Student: The target is a bacterial DUF4180 domain-containing protein: MTTETRHGIPVYACPAEGAPLRDGADALEVVGAALGAGAELVVLPVERLTGDFFRLRSGVAGEIAQKFVNYRLRLAVVGDIAGHLADSAPLRDFVRESNRGRQLWFLASPAELDERLRKTV

The starting nanobody, numbered sequentially along its chain, is: EVQLVESGGGVVQPGGSLRLSCAASGFTISRLFLPWYRQAAGIERELIASIFFKRLKYYVDSVKGRFTISRDNSENTMYLQMNSLRAEDTGLYYCATSVLLGGKPLEVWGQGTLVTVSS

Here is the predicted structure of the unmutated complex.
């Protein structure tokens, strides 16, 4: 397993292809791969997430994110979530507040990830 | 060992207030995802409120404005302040989280505290 160092941070890019992560247990497969590759941050494409992740009352976002926190992995969800944001004020608040920290980011593109990491190195 | 213990439940009249506590031992709760679940008789547990990271709070519509979740890291305890209680708030209230213990993921659930809202 391999990582790519971006601005001094070992990053594991999770493939877009694969079974969706439906809950925290499913996230452990990605966590294991990232730890095996020596990563400190995981890029998770939106395609690997279900609608339940973006429906906050399901609890799925918290369950998945908690696995990454437990293993000291930062998480960047990368892809277009505009449709989800349009439908949910709680999600808009969640994403805004989460993006103000360093643990969990919601980014439109890999270029935005590089911009964020450049500023925080 | 690791443990979550809920307390503060009881019998209260409609419109009353209760404060639930979820005390953790064997691990630190700071920045963890800490949901409160409610289970009414014959119904699956439902997430009703949660706190994550520093201040990221979520409430389902049925409790928003009436319930307030908070966390006191110095007491290693999460709280749920429940005001304007209604009959439909009756049920068992659980807290839960997951932690890493000895390198292994472990789900931790409390035993629950009963809230009964009746006249």
């Amino acid at each position: 397993m391999t990582t790519e160092t971006r601005h001094g941070i070992p990053v594991y890019a999770c493939p877009a292809e694969g079974a969706p992560l439906r809950d925290g247990a499913d996230a452990l497969e990605v966590v294991g791969a990232a730890l095996g590759a020596g990563a400190e941050l995981v890029v998770l494409p939106v395609e690997r997430l279900t609608g339940d992740f973006f429906r906050l009352r399901s609890g799925v976002a918290g369950e998945i994110a908690q696995k990454f926190v437990n293993y000291r992995l930062r998480l960047a969800v990368v892809g277009d979530i505009a449709g989800h944001l349009a439908d949910s004020a709680p999600l808009r608040d969640f994403v805004r507040e989460s993006n103000r920290g360093r643990q969990l980011w919601f980014l439109a593109s890999p270029a935005e990830l590089d911009e964020r990491l450049r500023k925080t190195v | 060992e690791v443990q979550l213990v809920e307390s503060g439940g009881g019998v209260v009249q409609p419109g009353g207030s209760l404060r639930l506590s979820c005390a953790a031992s064997g691990f630190t709760i700071s920045r963890l995802f800490l949901p409160w679940y409610r289970q009414a008789a014959g119904i699956e547990r439902e997430l009703i409120a949660s706190i994550f990271f520093k201040r990221l709070k979520y409430y389902v519509d049925s409790v928003k404005g009436r319930f307030t979740i908070s966390r006191d890291n110095s007491e290693n305890t999460m709280y749920l302040q429940m005001n304007s209680l209604r009959a439909e708030d009756t049920g068992l209230y659980y807290c839960a989280t997951s932690v890493l213990l000895g390198g292994k993921p472990l789900e931790v659930w409390g035993q629950g505290t009963l809230v009964t809202v009746s006249s």

Tutor: All structures and binding changes here are computed predictions, unconfirmed by measurement.

Student: How does the binder variant L56Y stack up against the starting design?

Tutor: Behind it in predicted binding. In CDR2, the binder's L56 rests against target F94 and E97. The tyrosine variant has no reliable pose, so I can only infer that its ring fits poorly there. The start remains the working design.

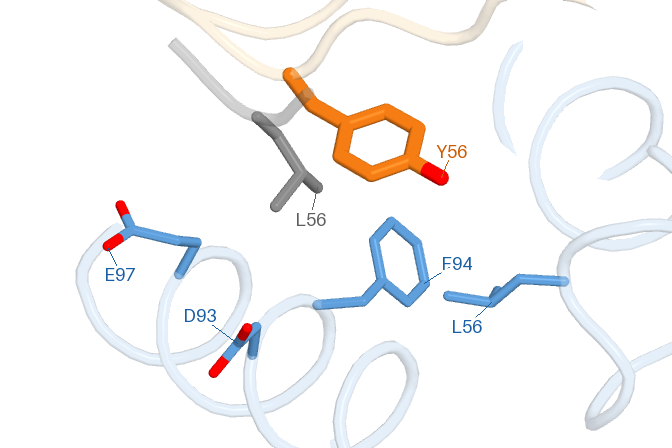
L56Y beside target L56, D93, F94 and E97, with the old side chain gray, the new one orange and target residues blue. The close-ups each come from a single predicted structure, whose polar contacts are dashed; only those that persist from model to model count as bonds in the text.

Student: Is P35Y/S98D beneficial, detrimental or neutral?

Tutor: Detrimental, as modelled, so neither swap stays. Binder P35 in CDR1 has no stable target contact, while binder S98 in CDR3 hydrogen-bonds to target K67 and N70. Aspartate might disturb those bonds, but the variant's placement is uncertain and either swap could be responsible.

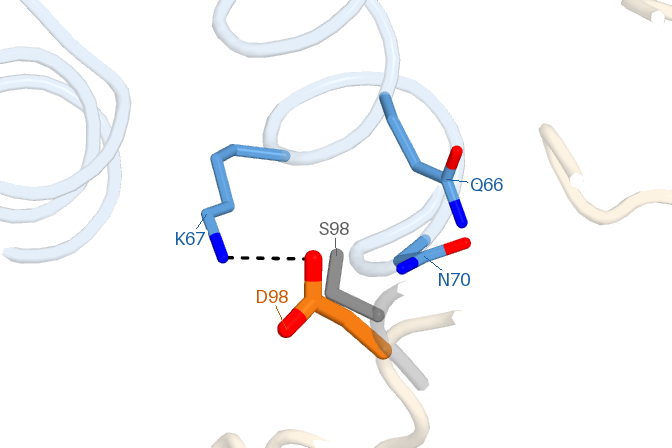
S98D with target Q66, K67 and N70.

Student: Would the binder bind better or worse after E107N?

Tutor: Better, by prediction. The CDR3 glutamate has no lasting contact, and the neutral asparagine just grazes target K67. Binder L56 gains contact with target S98, while binder L47 leaves target R57 and binder S98 loses a hydrogen bond to target N70. These mixed changes don't clearly explain the gain. E107N joins the working design.

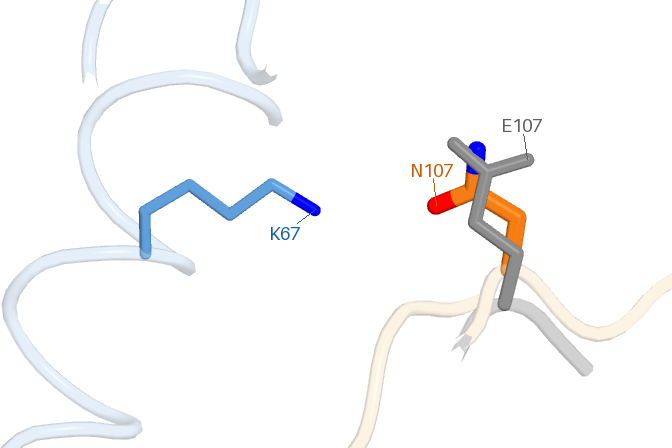
E107N with target K67.

Student: Does L56Q/S98D make this a better or a worse binder?

Tutor: A far worse one in the predictions, so both swaps are dropped. Glutamine puts a polar amide where leucine meets target F94, E97 and S98, and aspartate adds charge where serine bonds to target K67. Either could hurt, and no dependable pose emerges.

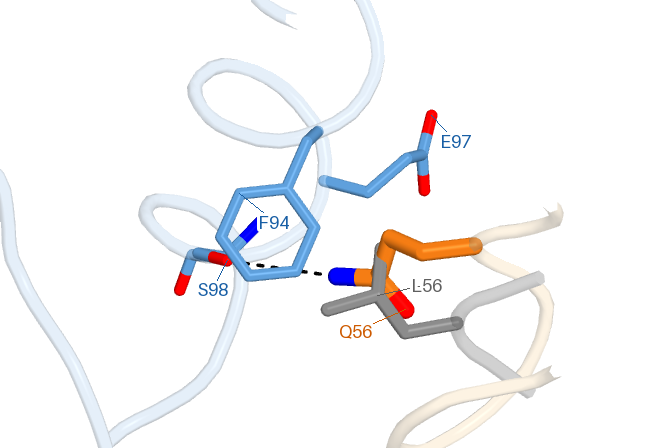
L56Q with target F94, E97 and S98.

Student: Say we put P35Y alone into the binder. Gain, loss or no real change?

Tutor: A large predicted loss. The proline makes no consistent target contact and the variant cannot be placed reliably, so contacts offer no explanation. Proline may help shape the end of CDR1, and it stays.

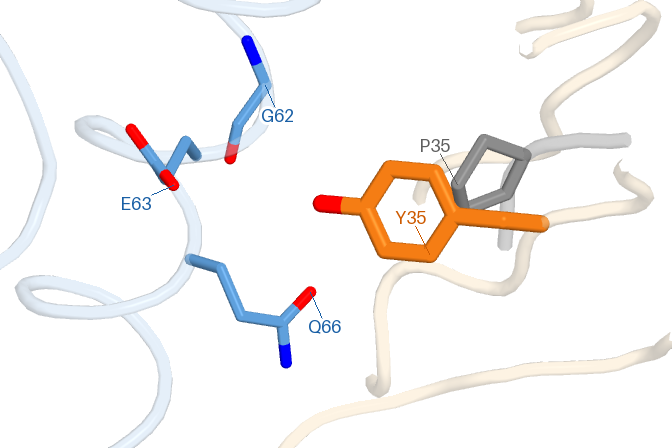
P35Y with target G62, E63 and Q66.

Student: How does R55Y compare with the working design?

Tutor: Far behind it, as computed. Binder R55 in CDR2 has no regular partner in this design, and the variant's pose is unresolved, leaving the cause unclear. Arginine is kept.

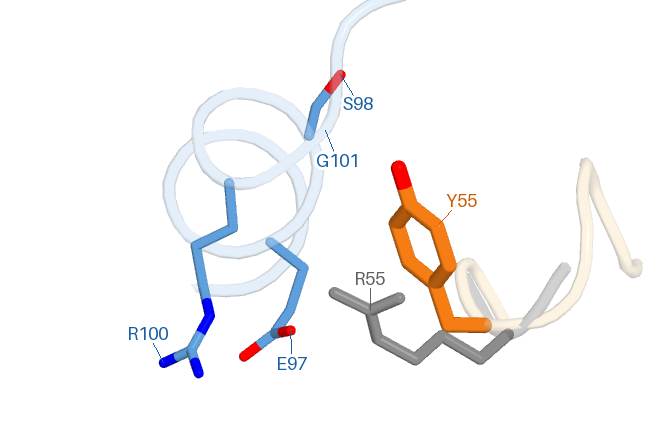
R55Y with target E97, S98, R100 and G101.

Student: Choose one label for R31N: beneficial, detrimental or neutral.

Tutor: Beneficial, by prediction. The CDR1 arginine has no steady contact, while asparagine brushes target Q66. Elsewhere, binder R55 gains a salt bridge with target E97, and binder L56 loses touch with target S98. The benefit may therefore be indirect, through that charge pair. R31N is carried forward.

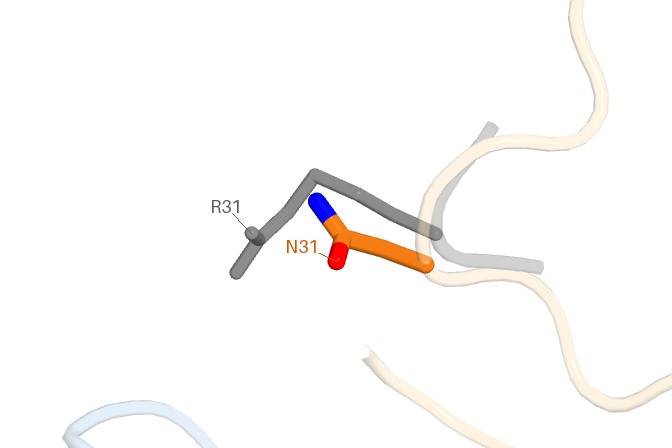
R31N, with no target residue near enough to draw.

Student: Would binding be better or worse after V99A?

Tutor: Much worse, the prediction says. Binder V99 in CDR3 only skims target N70, which hardly explains such a drop, and the variant has no trustworthy pose. Valine's branched side chain may support the loop in a way alanine cannot. Valine stays.

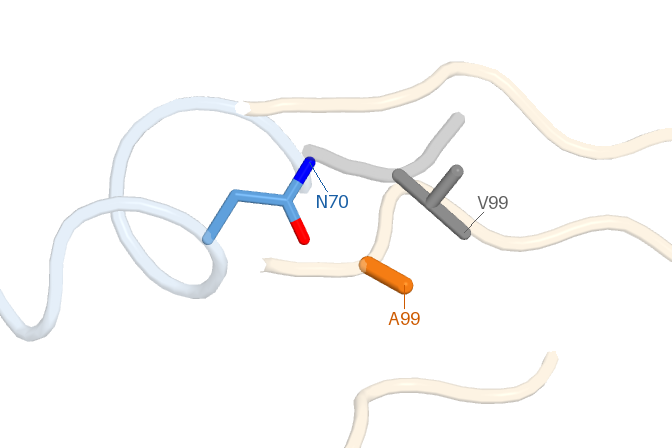
V99A with target N70.

Student: Does F53T give a better or a worse binder?

Tutor: A much worse binder is expected. In CDR2, F53 lies against target V69, Q103 and L104. The variant's placement is uncertain, but small, polar threonine probably cannot cover that largely nonpolar patch as a ring does. Phenylalanine remains.

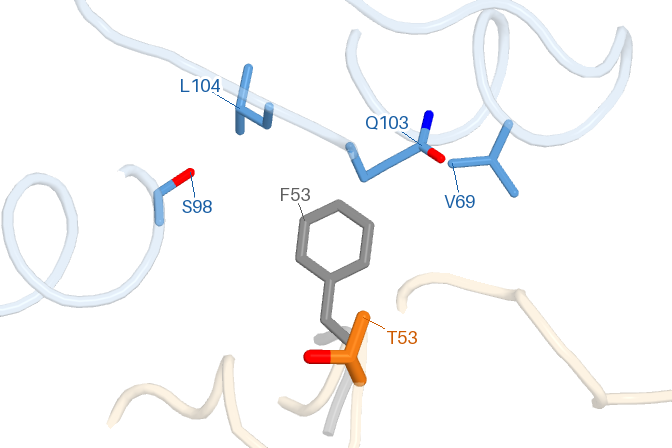
F53T with target V69, S98, Q103 and L104.

Student: Say we make R55Y now, with R31N present. Gain, loss or no real change?

Tutor: A predicted loss. Here arginine forms a salt bridge with target E97, though it sits near the similarly charged target R100. Tyrosine only lightly touches target E97, S98 and G101. Losing the bridge may contribute, but this swap also fares badly when there is no bridge to lose. R55 stays.

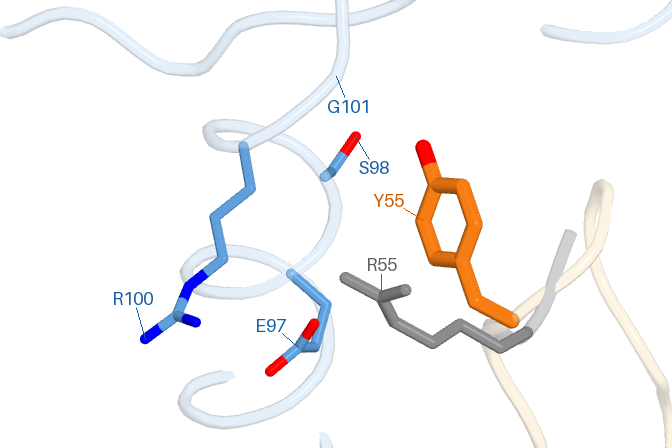
R55Y beside target E97, S98, R100 and G101.

Student: How does S98F stack up against the working design?

Tutor: Far behind in modelled binding. The binder's serine hydrogen-bonds to target K67 and, through its backbone, to target N70. Phenylalanine lacks the hydroxyl and may crowd this polar spot, though no reliable pose shows that. Serine is retained.

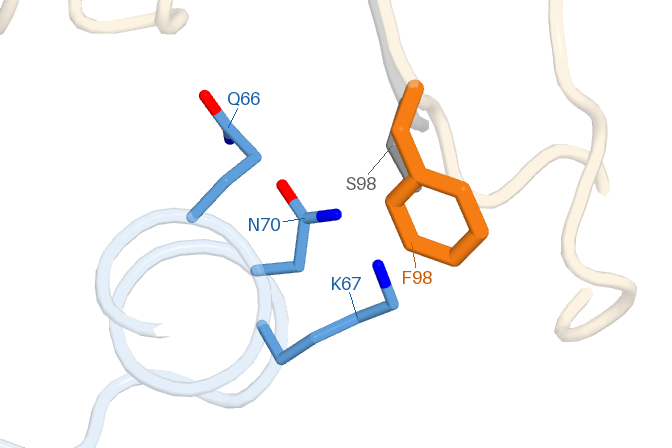
S98F with target Q66, K67 and N70.

Student: Would you call K54G beneficial, detrimental or neutral?

Tutor: Beneficial, as computed. Neither residue holds a target contact, but their CDR2 neighbours shift. Binder F52 moves from target A65 to target F94, and binder F53 picks up A65. Binder R55 trades its salt bridge for a hydrogen bond to the backbone of target E97 and moves away from target R100. Glycine's flexibility may let the loop settle better. K54G enters the working design.

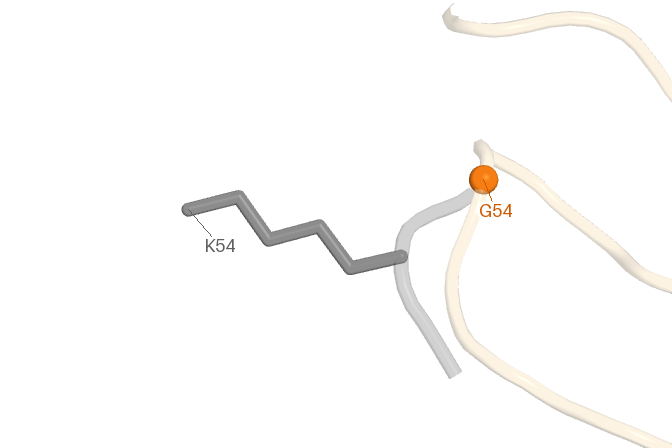
K54G, with no target residue close enough to show.

Student: With that glycine in place, is binding better or worse after P35Y?

Tutor: Far worse again, by prediction. Proline still has no stable partner on the target, and the variant again lacks a credible pose. That fits a structural role inside the binder, so P35 stays.

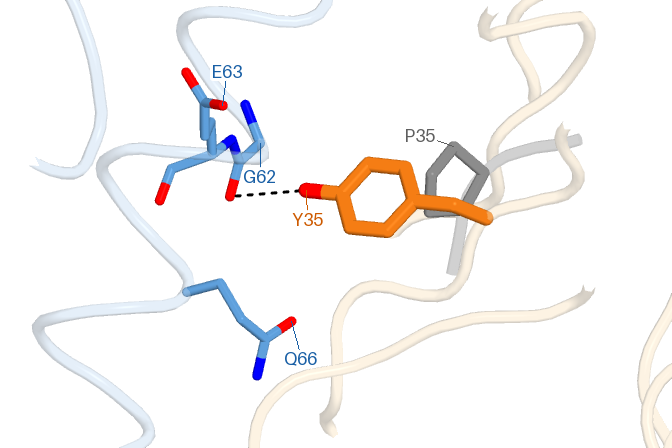
P35Y near target G62, E63 and Q66.

Student: And does F53T now make a better or a worse binder?

Tutor: A far worse one, as modelled. The ring now covers target A65, V69, Q103 and L104. With threonine the complex is unresolved, and lost hydrophobic packing remains the likely cause. F53 is kept.

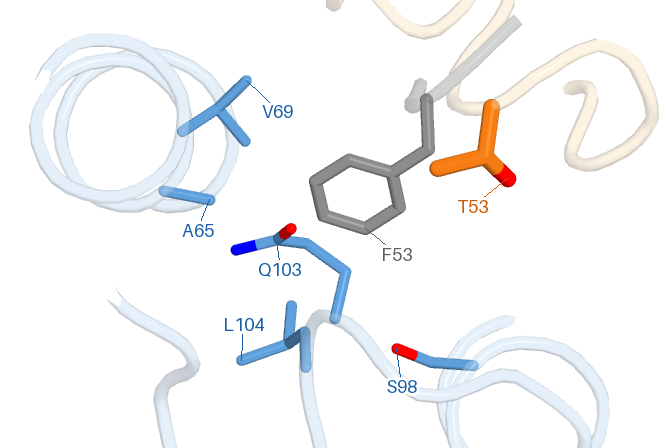
F53T with target A65, V69, S98, Q103 and L104.

Student: Suppose we introduce Y58W/P105D. Gain, loss or no real change?

Tutor: A predicted gain. In CDR2, tyrosine touches target L56, R57 and P90 and hydrogen-bonds to R57's backbone; tryptophan keeps only the packing against L56 and R57. In CDR3, proline scarcely reaches target L28 and Y71, whereas aspartate sits against target L28 and K67 and forms a salt bridge with that lysine.

Meanwhile, binder S30 gains a hydrogen bond to target Q66, and binder L32 adds target A65 and V69. Binder F33 loses its hold on target Q66, and binder F52 leaves target G62. The new charge pair plausibly helps, but neither swap is tested alone. Both are carried forward.

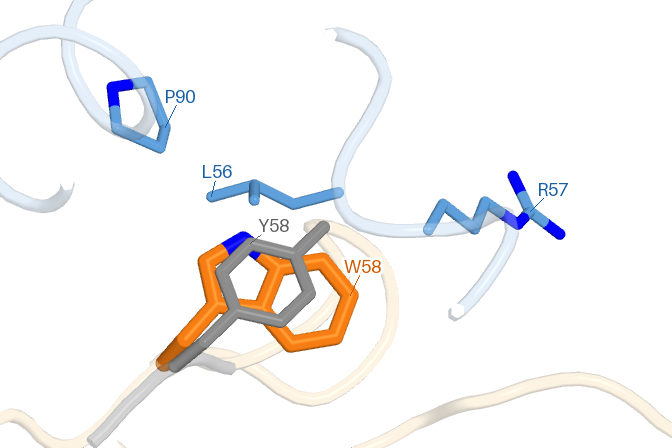
Y58W with target L56, R57 and P90.

Student: How does F53T compare with this working design?

Tutor: Far behind it in the predictions. The ring now lies on target F94, E97 and S98, and the variant cannot be positioned with confidence. Threonine fares badly on either patch, suggesting that the ring's bulk matters. F53 stays.

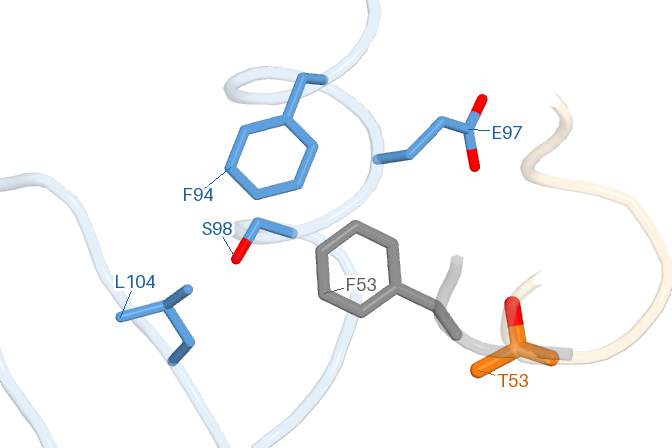
F53T laid onto the earlier design's pose, with target F94, E97, S98 and L104.

Student: Which label fits S98Q/N107Q: beneficial, detrimental or neutral?

Tutor: Detrimental, by prediction. Binder Q98 keeps the backbone hydrogen bond to target N70 but loses serine's other bond to it. It rests against target Q66 and K67 and bonds to K67 and the backbone of target E63. Binder Q107 loses the bond that N107 now makes to target K67. Elsewhere, binder F33 regains its backbone bond to target Q66, and binder R55 moves clear of target R100. The lost bonds may outweigh these gains, though neither swap can be singled out. Both are dropped.

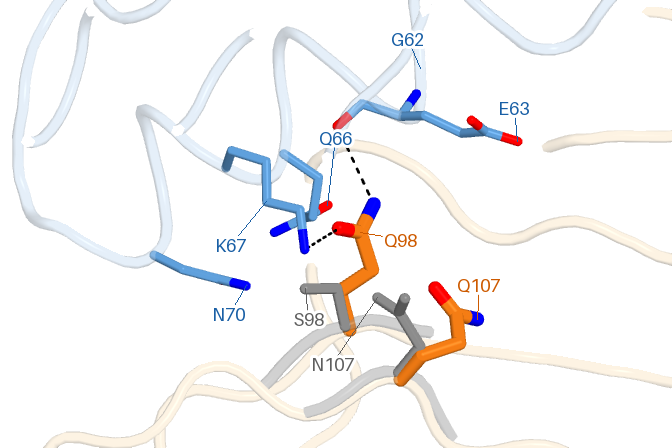
S98Q/N107Q with target G62, E63, Q66, K67 and N70.

Student: Which design ranks best overall?

Tutor: The one carrying R31N/K54G/Y58W/P105D/E107N, predicted to bind far better than the start, with a confidently modelled interface: EVQLVESGGGVVQPGGSLRLSCAASGFTISNLFLPWYRQAAGIERELIASIFFGRLKWYVDSVKGRFTISRDNSENTMYLQMNSLRAEDTGLYYCATSVLLGGKDLNVWGQGTLVTVSS

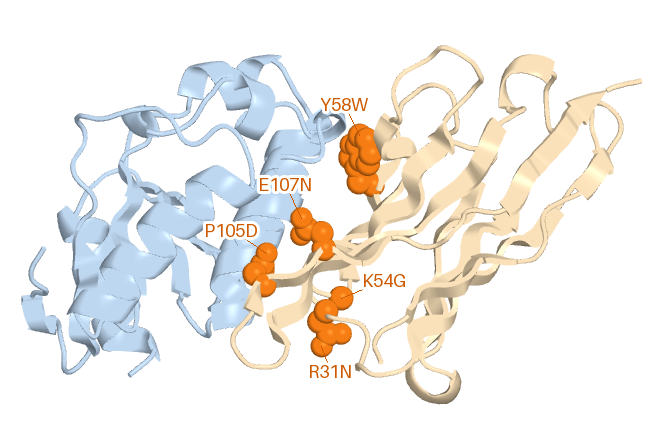
The final complex, with the target pale blue, the binder pale orange and side chains that differ from the start as orange spheres.

Student: What does this target want from a binder?

Tutor: The predictions favor a hydrophobic CDR2, with binder F52, F53 and L56 around target F94, and binder W58 against target L56 and R57. Binder L32 and F33 cover the target helix from G62 to V69, and binder L100 meets target N70 and Y71.

They also favor complementary charges: binder D105 with target K67, binder R55 with target E97, and the binder's framework E46 with target R57. Short polar side chains at binder S30, S98 and N107 bond to target Q66, N70 and K67, respectively. Binder N31, P35, G54 and V99 are preferred despite little direct contact.

In the binder, the predictions argue against threonine at 53, alanine at 99, tyrosine at 35, 55 or 56, and phenylalanine at 98. L56Q, S98D, S98Q and N107Q are disfavored too, though seen only in paired swaps.